Interviewer: A tyrosine sits beside a proline in one of the target's loops, offering a binder both an aromatic face and a hydroxyl. What are we working with? Here are the sequences.

Target: MDTQGTAAACMLVFYVPAAQAEAVKAAVFAAGAGRIGAYDCCCWQTTGNGQFRPLEGSRPYLGTQGRVEHVEEVRVEMVCRPECIEAVVAALRRAHPYETPAYAYWPVGGVSE

Starting design: RAYRRPRRESAYEQFMRAAEVIIEALRANGGDAEFVRRLLEEMAEAFRENGFDPEEVERAHEEANRLLDEAVEELRRQ

Predicted starting complex, target first:
């Protein structure tokens, strides 16, 4: 019941095209992400622009070597309990439209309950 | 990396891959099947609004609902 001092949270962030954002969110929520106290499906998202420049030696799918490419996408963030992270990342990788999804997670403090 | 390389899949396959993850989670953990049904509806709408083939989306949505019904029946027997 009381897990004070051992209950850490992680922040999970991933990037996804708008068309599949709801599907990928649903998959990670089903795996346990986005739960805060008596609430689930908790996340925040925004449409933004990613960018990158393929360097010499790259084999870009999108963009041209030496030029900065811009890609509109949705950035989704949510908290996730550490014990769920493996299952959540597995769900994310499986549901995501890209072969190698862009995502990260890191421990955070200060999560409201 | 093949940065932002999409999988080589039809609209049907993309929808079903995500739907199967969600339904498998329902089988494993239980939960609210009506909520999952609403999520599948929202997924189908998002696919259509983003230019995916509507016939493929409809076929995938119908198949996903069938799989959801099967999962619910399996859980009810337990």

Designer: That is Y98 of a bacterial putative GTP cyclohydrolase 1 type 2, possibly one domain of it. The 78-residue minibinder starts with its N-terminal loop near that tyrosine and two helices against an alanine-rich helical surface. All structures and binding effects here are computed predictions, not measurements.

Interviewer: What does R4->P do in the binder's loop?

Designer: It is predicted to be harmless, with no real gain, so the starting design remains the running best. Arginine forms a salt bridge with target E73 and touches V71 and Y98. Proline keeps only Y98, which suggests the salt bridge is dispensable.

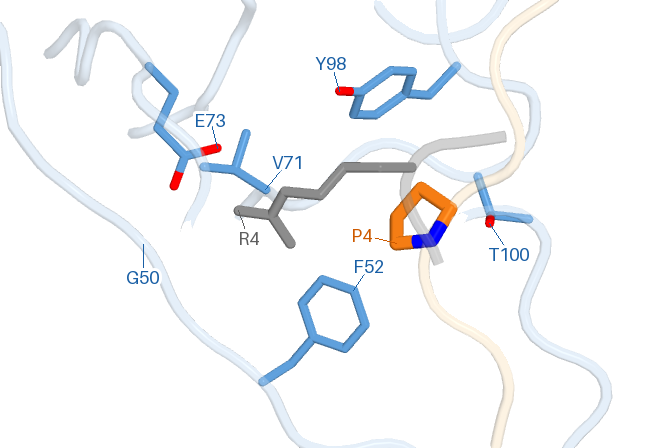
R4->P near target V71, E73 and Y98, with the old side chain gray, the new one orange and target residues blue. Here and below, any dashes link polar atoms that lie close in one sampled model; the discussion ignores those that don't recur across predictions.

Interviewer: And R4->M together with I22->W?

Designer: That pair is predicted to destabilize the complex severely and is dropped. The variant has no reliable placement, so its contacts can't be read. Binder I22, in the first helix, normally rests against target A26 and A27. Tryptophan may be too bulky there, but the edits aren't separated.

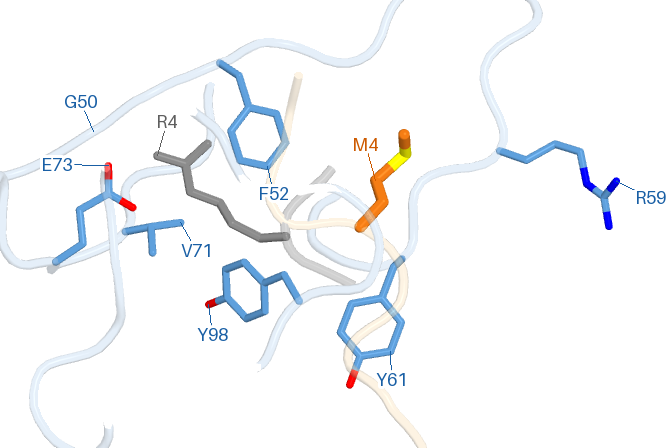
R4->M near target V71, E73 and Y98, with the variant overlaid on the earlier pose.

Interviewer: What about N29->H in the first helix?

Designer: It is computed to be neutral and isn't kept. Asparagine only grazes target A30, and histidine finds no consistent partner, so this position seems peripheral.

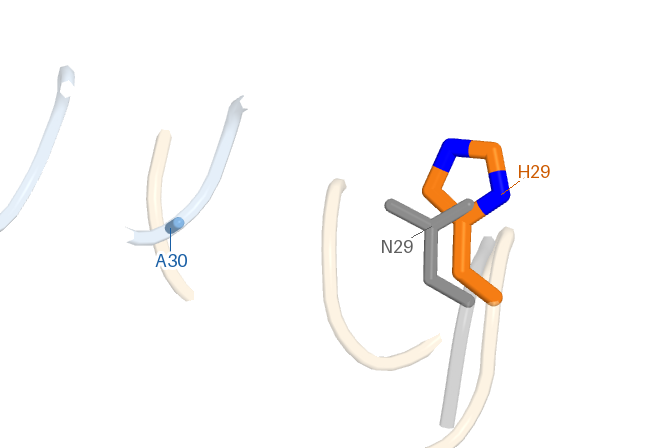
N29->H near target A30.

Interviewer: How does P6->M in the loop fare?

Designer: This variant is expected to be a stronger binder and becomes the running best. Proline touches target Y61 and Y98, while methionine keeps both and also reaches P97. A longer, flexible nonpolar side chain plausibly fits these rings better. Elsewhere, binder E42 is no longer close to the similarly charged target E22.

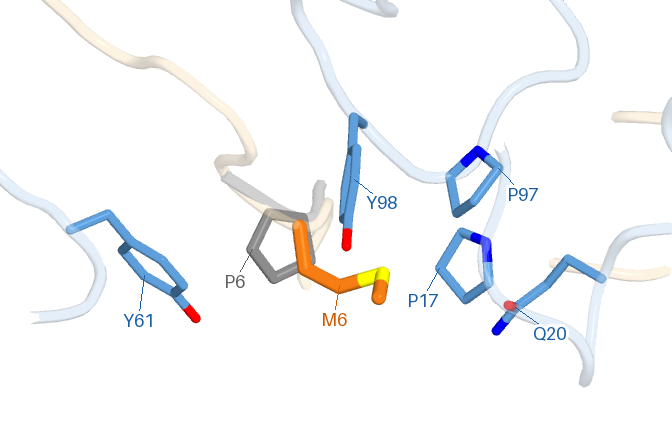
P6->M among target Y61, P97 and Y98.

Interviewer: What happens with R4->K and A25->R?

Designer: Together they are computed to be unfavorable, and neither stays. Lysine touches target F52 and Y98 but lacks the E73 salt bridge. In the first helix, arginine trades alanine's contact with target A30 for A31. A long charged residue may suit that nonpolar spot poorly, though either edit could be responsible.

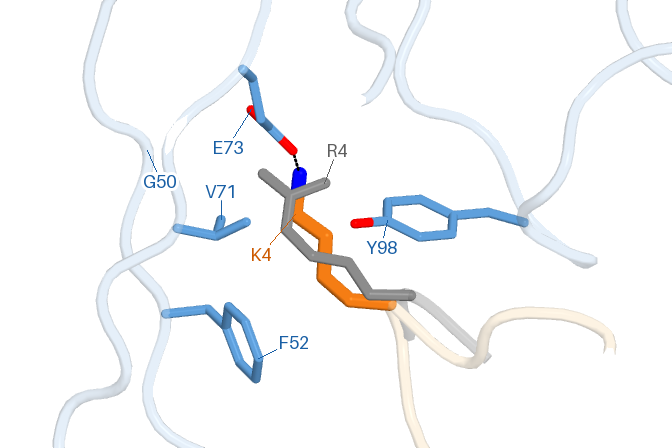
R4->K near target F52, E73 and Y98.

Interviewer: And M6->A with R17->G?

Designer: They are predicted to be very harmful, so both are discarded. No dependable arrangement emerges for this variant. It removes the methionine lying against target Y61, P97 and Y98, and the first-helix arginine lying against target R94 and A95. Glycine can also weaken a helix, so several explanations remain.

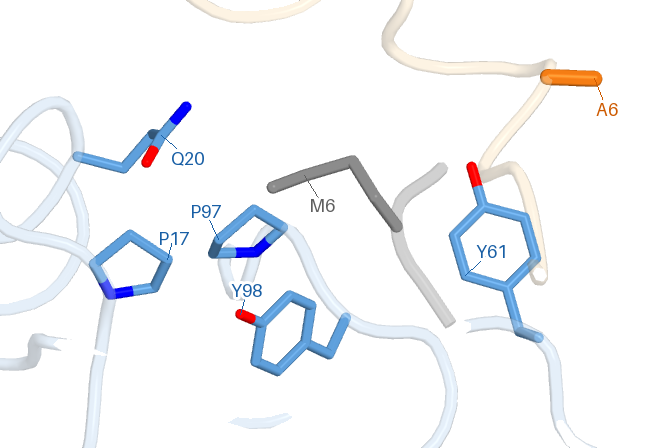
M6->A near target Y61, P97 and Y98, with the variant overlaid on the earlier pose.

Interviewer: What comes of A2->F with F35->R?

Designer: The pair is computed to be neutral, leaving the running best unchanged. Binder position 2 goes from brushing target T100 to touching A102. In the second helix, binder F35 lies against target D40 and C41. Its replacement forms a salt bridge with D40 and a hydrogen bond to the target's F29 backbone, but also approaches the target's own R35. Attraction and repulsion may offset each other.

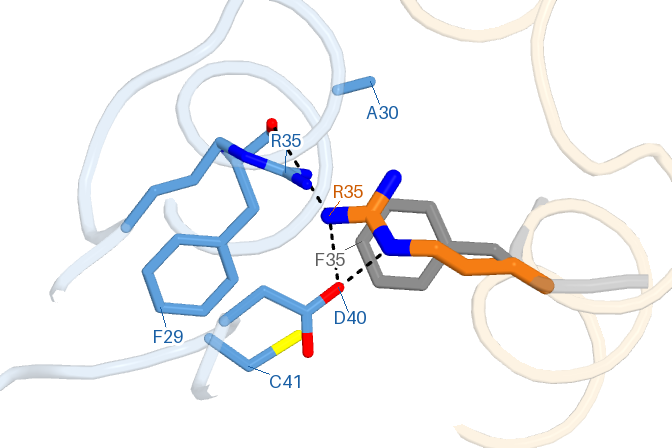
F35->R near target F29, R35, D40 and C41.

Interviewer: Back in the loop, what about R5->Y?

Designer: It is predicted to be harmless but no help, and isn't adopted. Tyrosine loses some contact with target E99, yet preserves the Y61 contact and the backbone-to-backbone hydrogen bond with E99. That bond needs no particular side chain, which may explain the tolerance.

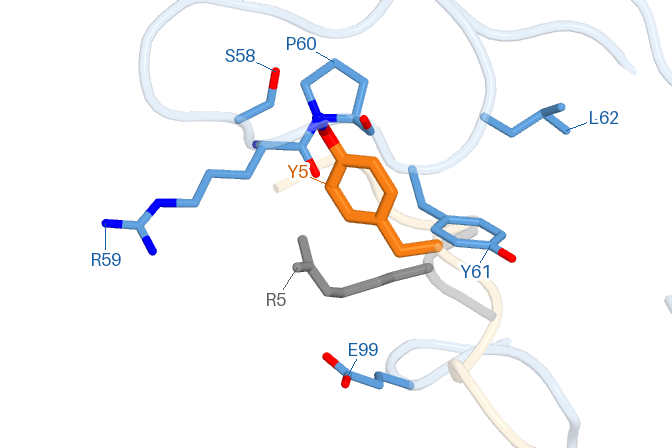
R5->Y near target Y61 and E99.

Interviewer: And R1->K at the N-terminus?

Designer: The variant is expected to bind about as well as the running best, so arginine stays. Arginine only skims target S58 and R59, and lysine makes no lasting contact, so little appears to be at stake.

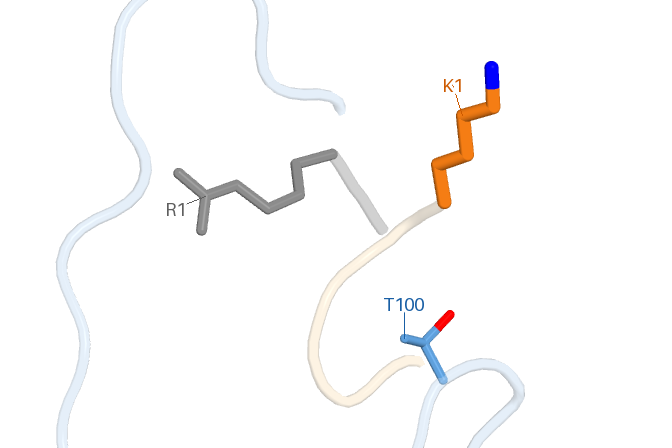
R1->K near target T100, with the old binder overlaid on the new pose.

Interviewer: How does F35->M turn out?

Designer: It is computed to be strongly unfavorable and is rejected. Methionine keeps target C41 but loses D40, and binder E42 again approaches target E22. Phenylalanine and arginine both have flat end groups and both reach D40, so shape and reach may matter more here than hydrophobicity alone.

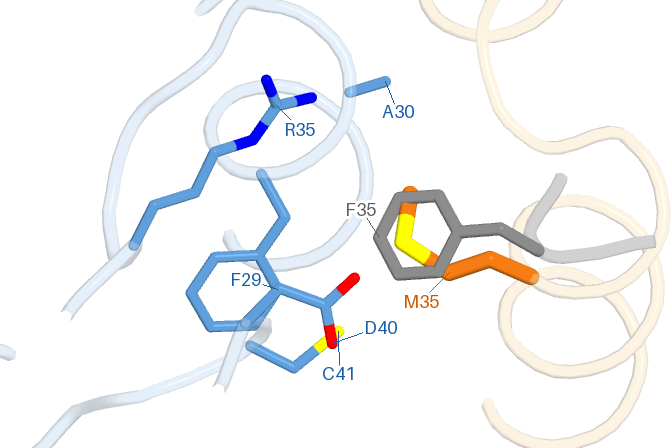
F35->M near target F29, D40 and C41.

Interviewer: What about R17->K?

Designer: That variant is expected to be a much weaker binder, so R17 stays. Arginine lies against target R94 and A95, whereas lysine scarcely reaches them or H96. Binder R5 also loses target Y61, and binder M6 loses P97. Since the charge is unchanged, arginine's length and broad guanidinium group probably matter.

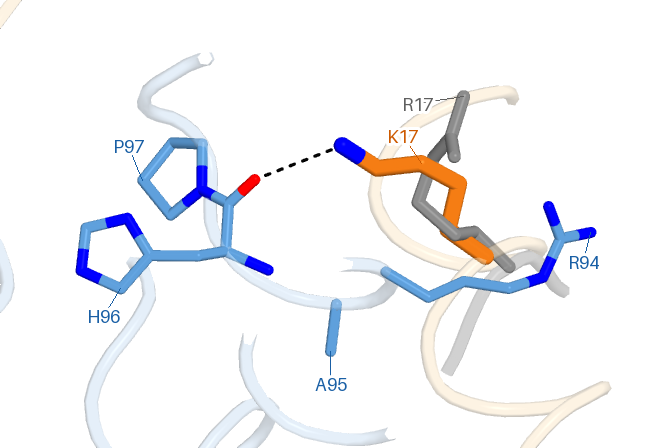
R17->K near target R94, A95 and H96.

Interviewer: What do R4->P and V21->A do together?

Designer: They are predicted to stabilize the complex, and both enter the running best. Proline gives up target E73 and Y98. In the first helix, valine touches target A27, A91 and R94, while alanine touches only R94, and binder A25 gains target A31. The smaller residue may let the helix settle more comfortably. R4->P alone is neutral in the starting design, which hints at V21->A, but that different background leaves the credit uncertain.

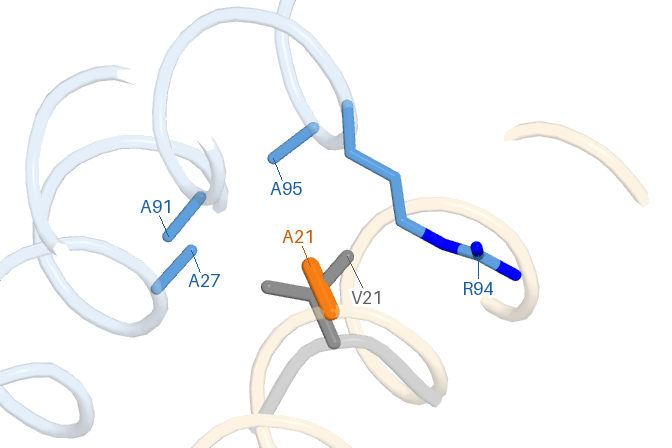
V21->A near target A27, A91 and R94.

Interviewer: And A2->S with A18->V?

Designer: This combination is predicted to be harmful and is set aside. Neither residue at binder position 2 holds a contact. In the first helix, valine adds target A95 to alanine's A23 contact, while binder R17 exchanges its packing against target R94 and A95 for a hydrogen bond to the R94 backbone. Valine may crowd R17, although it isn't tested alone.

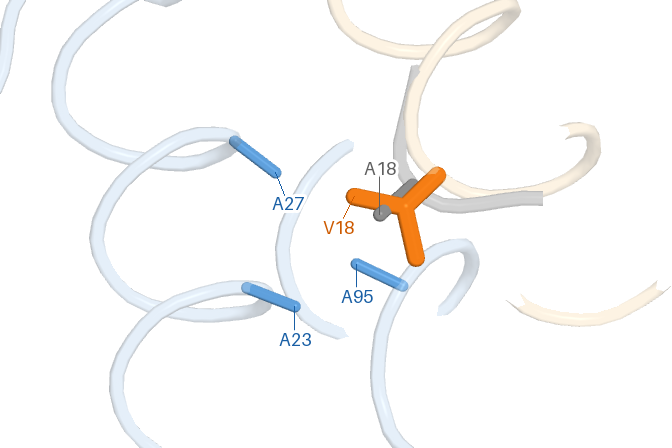
A18->V near target A23, A27 and A95.

Interviewer: What is the result of Y3->D and Q14->Y?

Designer: The pair is computed to be favorable and gives a new running best. In the loop, binder position 3 swaps contact with target S58 for a hydrogen bond to Y98. Binder R5 also engages Y98, giving up its backbone bond with target E99. In the first helix, glutamine hydrogen-bonds to target Q20, whereas tyrosine spreads across Q20, A23 and P97 and bonds to the A95 backbone. The ring seems to bridge the target's helix and loop, but either edit could supply the gain.

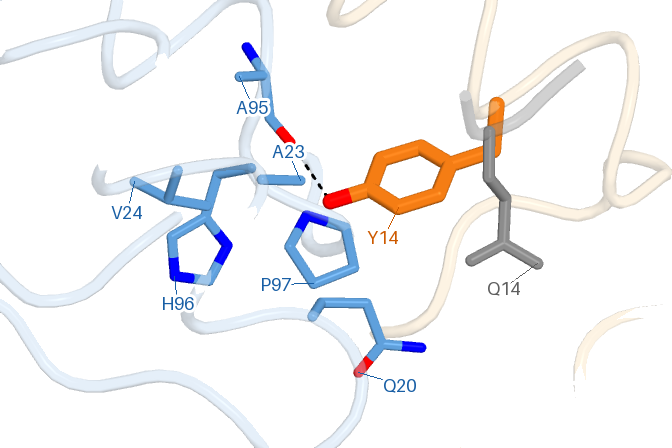
Q14->Y among target Q20, A23, A95 and P97.

Interviewer: Then what does Y14->F do?

Designer: It is predicted to be harmless, without any benefit, so tyrosine remains. Phenylalanine keeps target Q20 and A23 but loses P97 and the A95 hydrogen bond, while binder R17 now bonds to that A95 backbone. The hydroxyl therefore looks optional, perhaps because arginine substitutes for it.

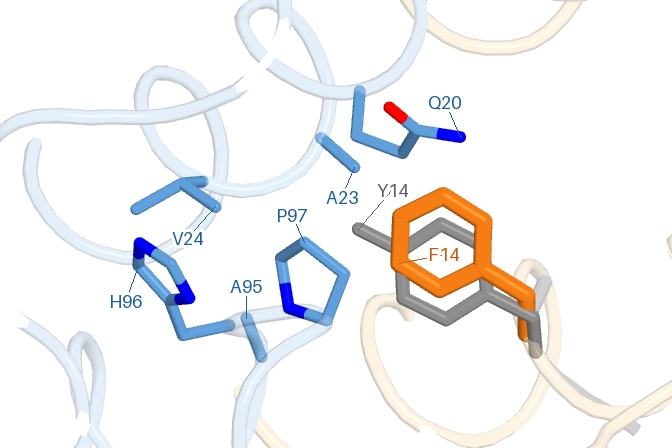
Y14->F near target Q20, A23, A95 and P97.

Interviewer: How about E24->L in the first helix?

Designer: It is computed to be neutral and isn't carried forward. In the running best, glutamate only just reaches target R94, while leucine rests against it. Trading a marginal charge attraction for nonpolar contact apparently changes little.

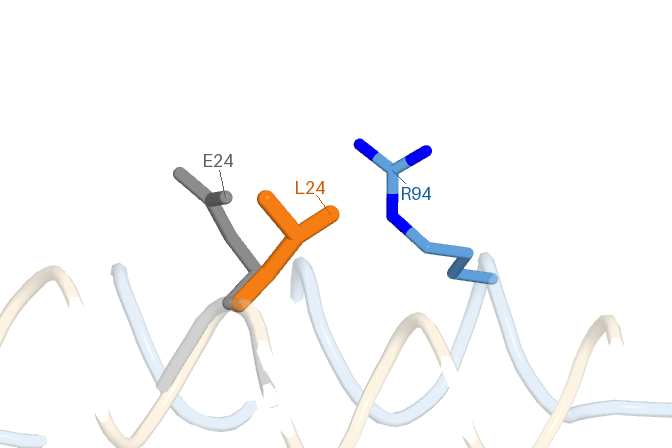
E24->L near target R94.

Interviewer: And L39->F in the second helix?

Designer: It is predicted to destabilize the complex greatly, so leucine stays. Phenylalanine retains leucine's contacts with target A26, F29 and A30 and adds C41. However, binder I22 loses target A30, and binder F35 loses target F29. The larger ring may displace its neighbors.

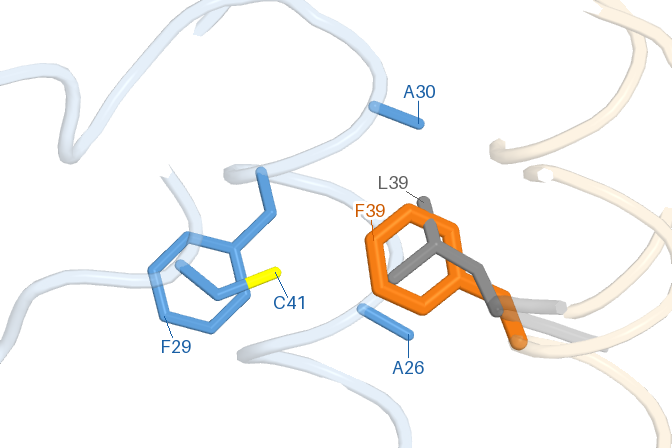
L39->F among target A26, F29, A30 and C41.

Interviewer: What happens with P4->A and I22->F?

Designer: Expect a far weaker binder from the predictions, and neither edit is kept. Alanine touches target F52 as proline does, and phenylalanine touches target A26, A27 and A30 as isoleucine does, so those contacts don't explain the drop. Binder A25 does lose target A30. Crowding at position 22 would also fit the tryptophan variant, but both come with an edit at position 4.

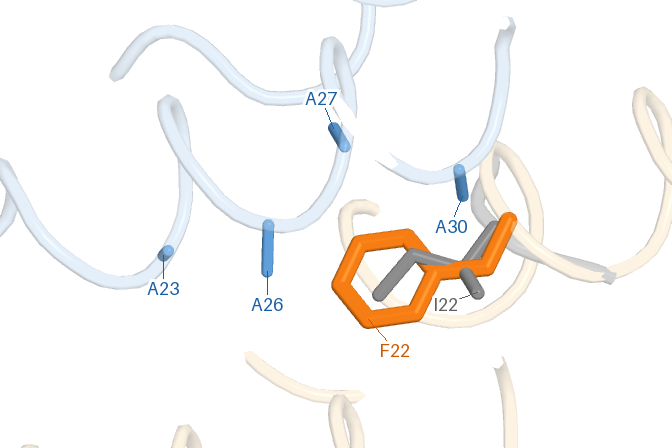
I22->F near target A26, A27 and A30.

Interviewer: Which design comes out best overall?

Designer: The one carrying Y3->D, R4->P, P6->M, Q14->Y and V21->A. It is expected to be a much stronger binder than the start, and its interface is confidently predicted.

Final design: RADPRMRRESAYEYFMRAAEAIIEALRANGGDAEFVRRLLEEMAEAFRENGFDPEEVERAHEEANRLLDEAVEELRRQ

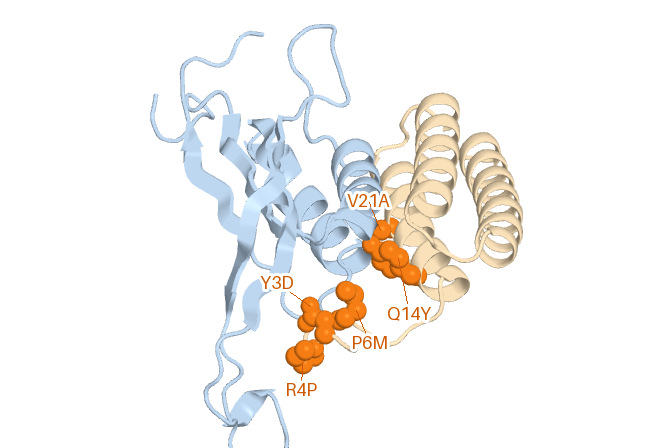
The final complex, with the target pale blue, the binder pale orange and side chains that differ from the start as orange spheres.

Interviewer: So what does this target want from a binder?

Designer: The predictions favor a loop closely engaging target P97 and Y98. Binder M6 supplies a flexible nonpolar side chain, while D3 and R5 hydrogen-bond to Y98. Binder R7, never varied, bonds to the target backbone at R93, H96 and P97.

In the binder's first helix, they favor tyrosine or phenylalanine at 14, against target Q20 and A23, and arginine at 17, beside target R94. The target's alanine-rich face appears to suit small residues at binder positions 18, 21 and 25 and isoleucine at 22, though that evidence comes from paired edits. In the second helix, they favor leucine at 39 and a side chain at 35 that reaches target D40, such as phenylalanine or possibly arginine. Binder positions 1, 24 and 29 tolerate the changes tried.

The clearest things to avoid are lysine at binder position 17, methionine at 35 and phenylalanine at 39, with aromatics at 22 also suspect. On this surface, the predictions seem to reward a side chain that leaves its neighbors in place over one that merely touches more of the target.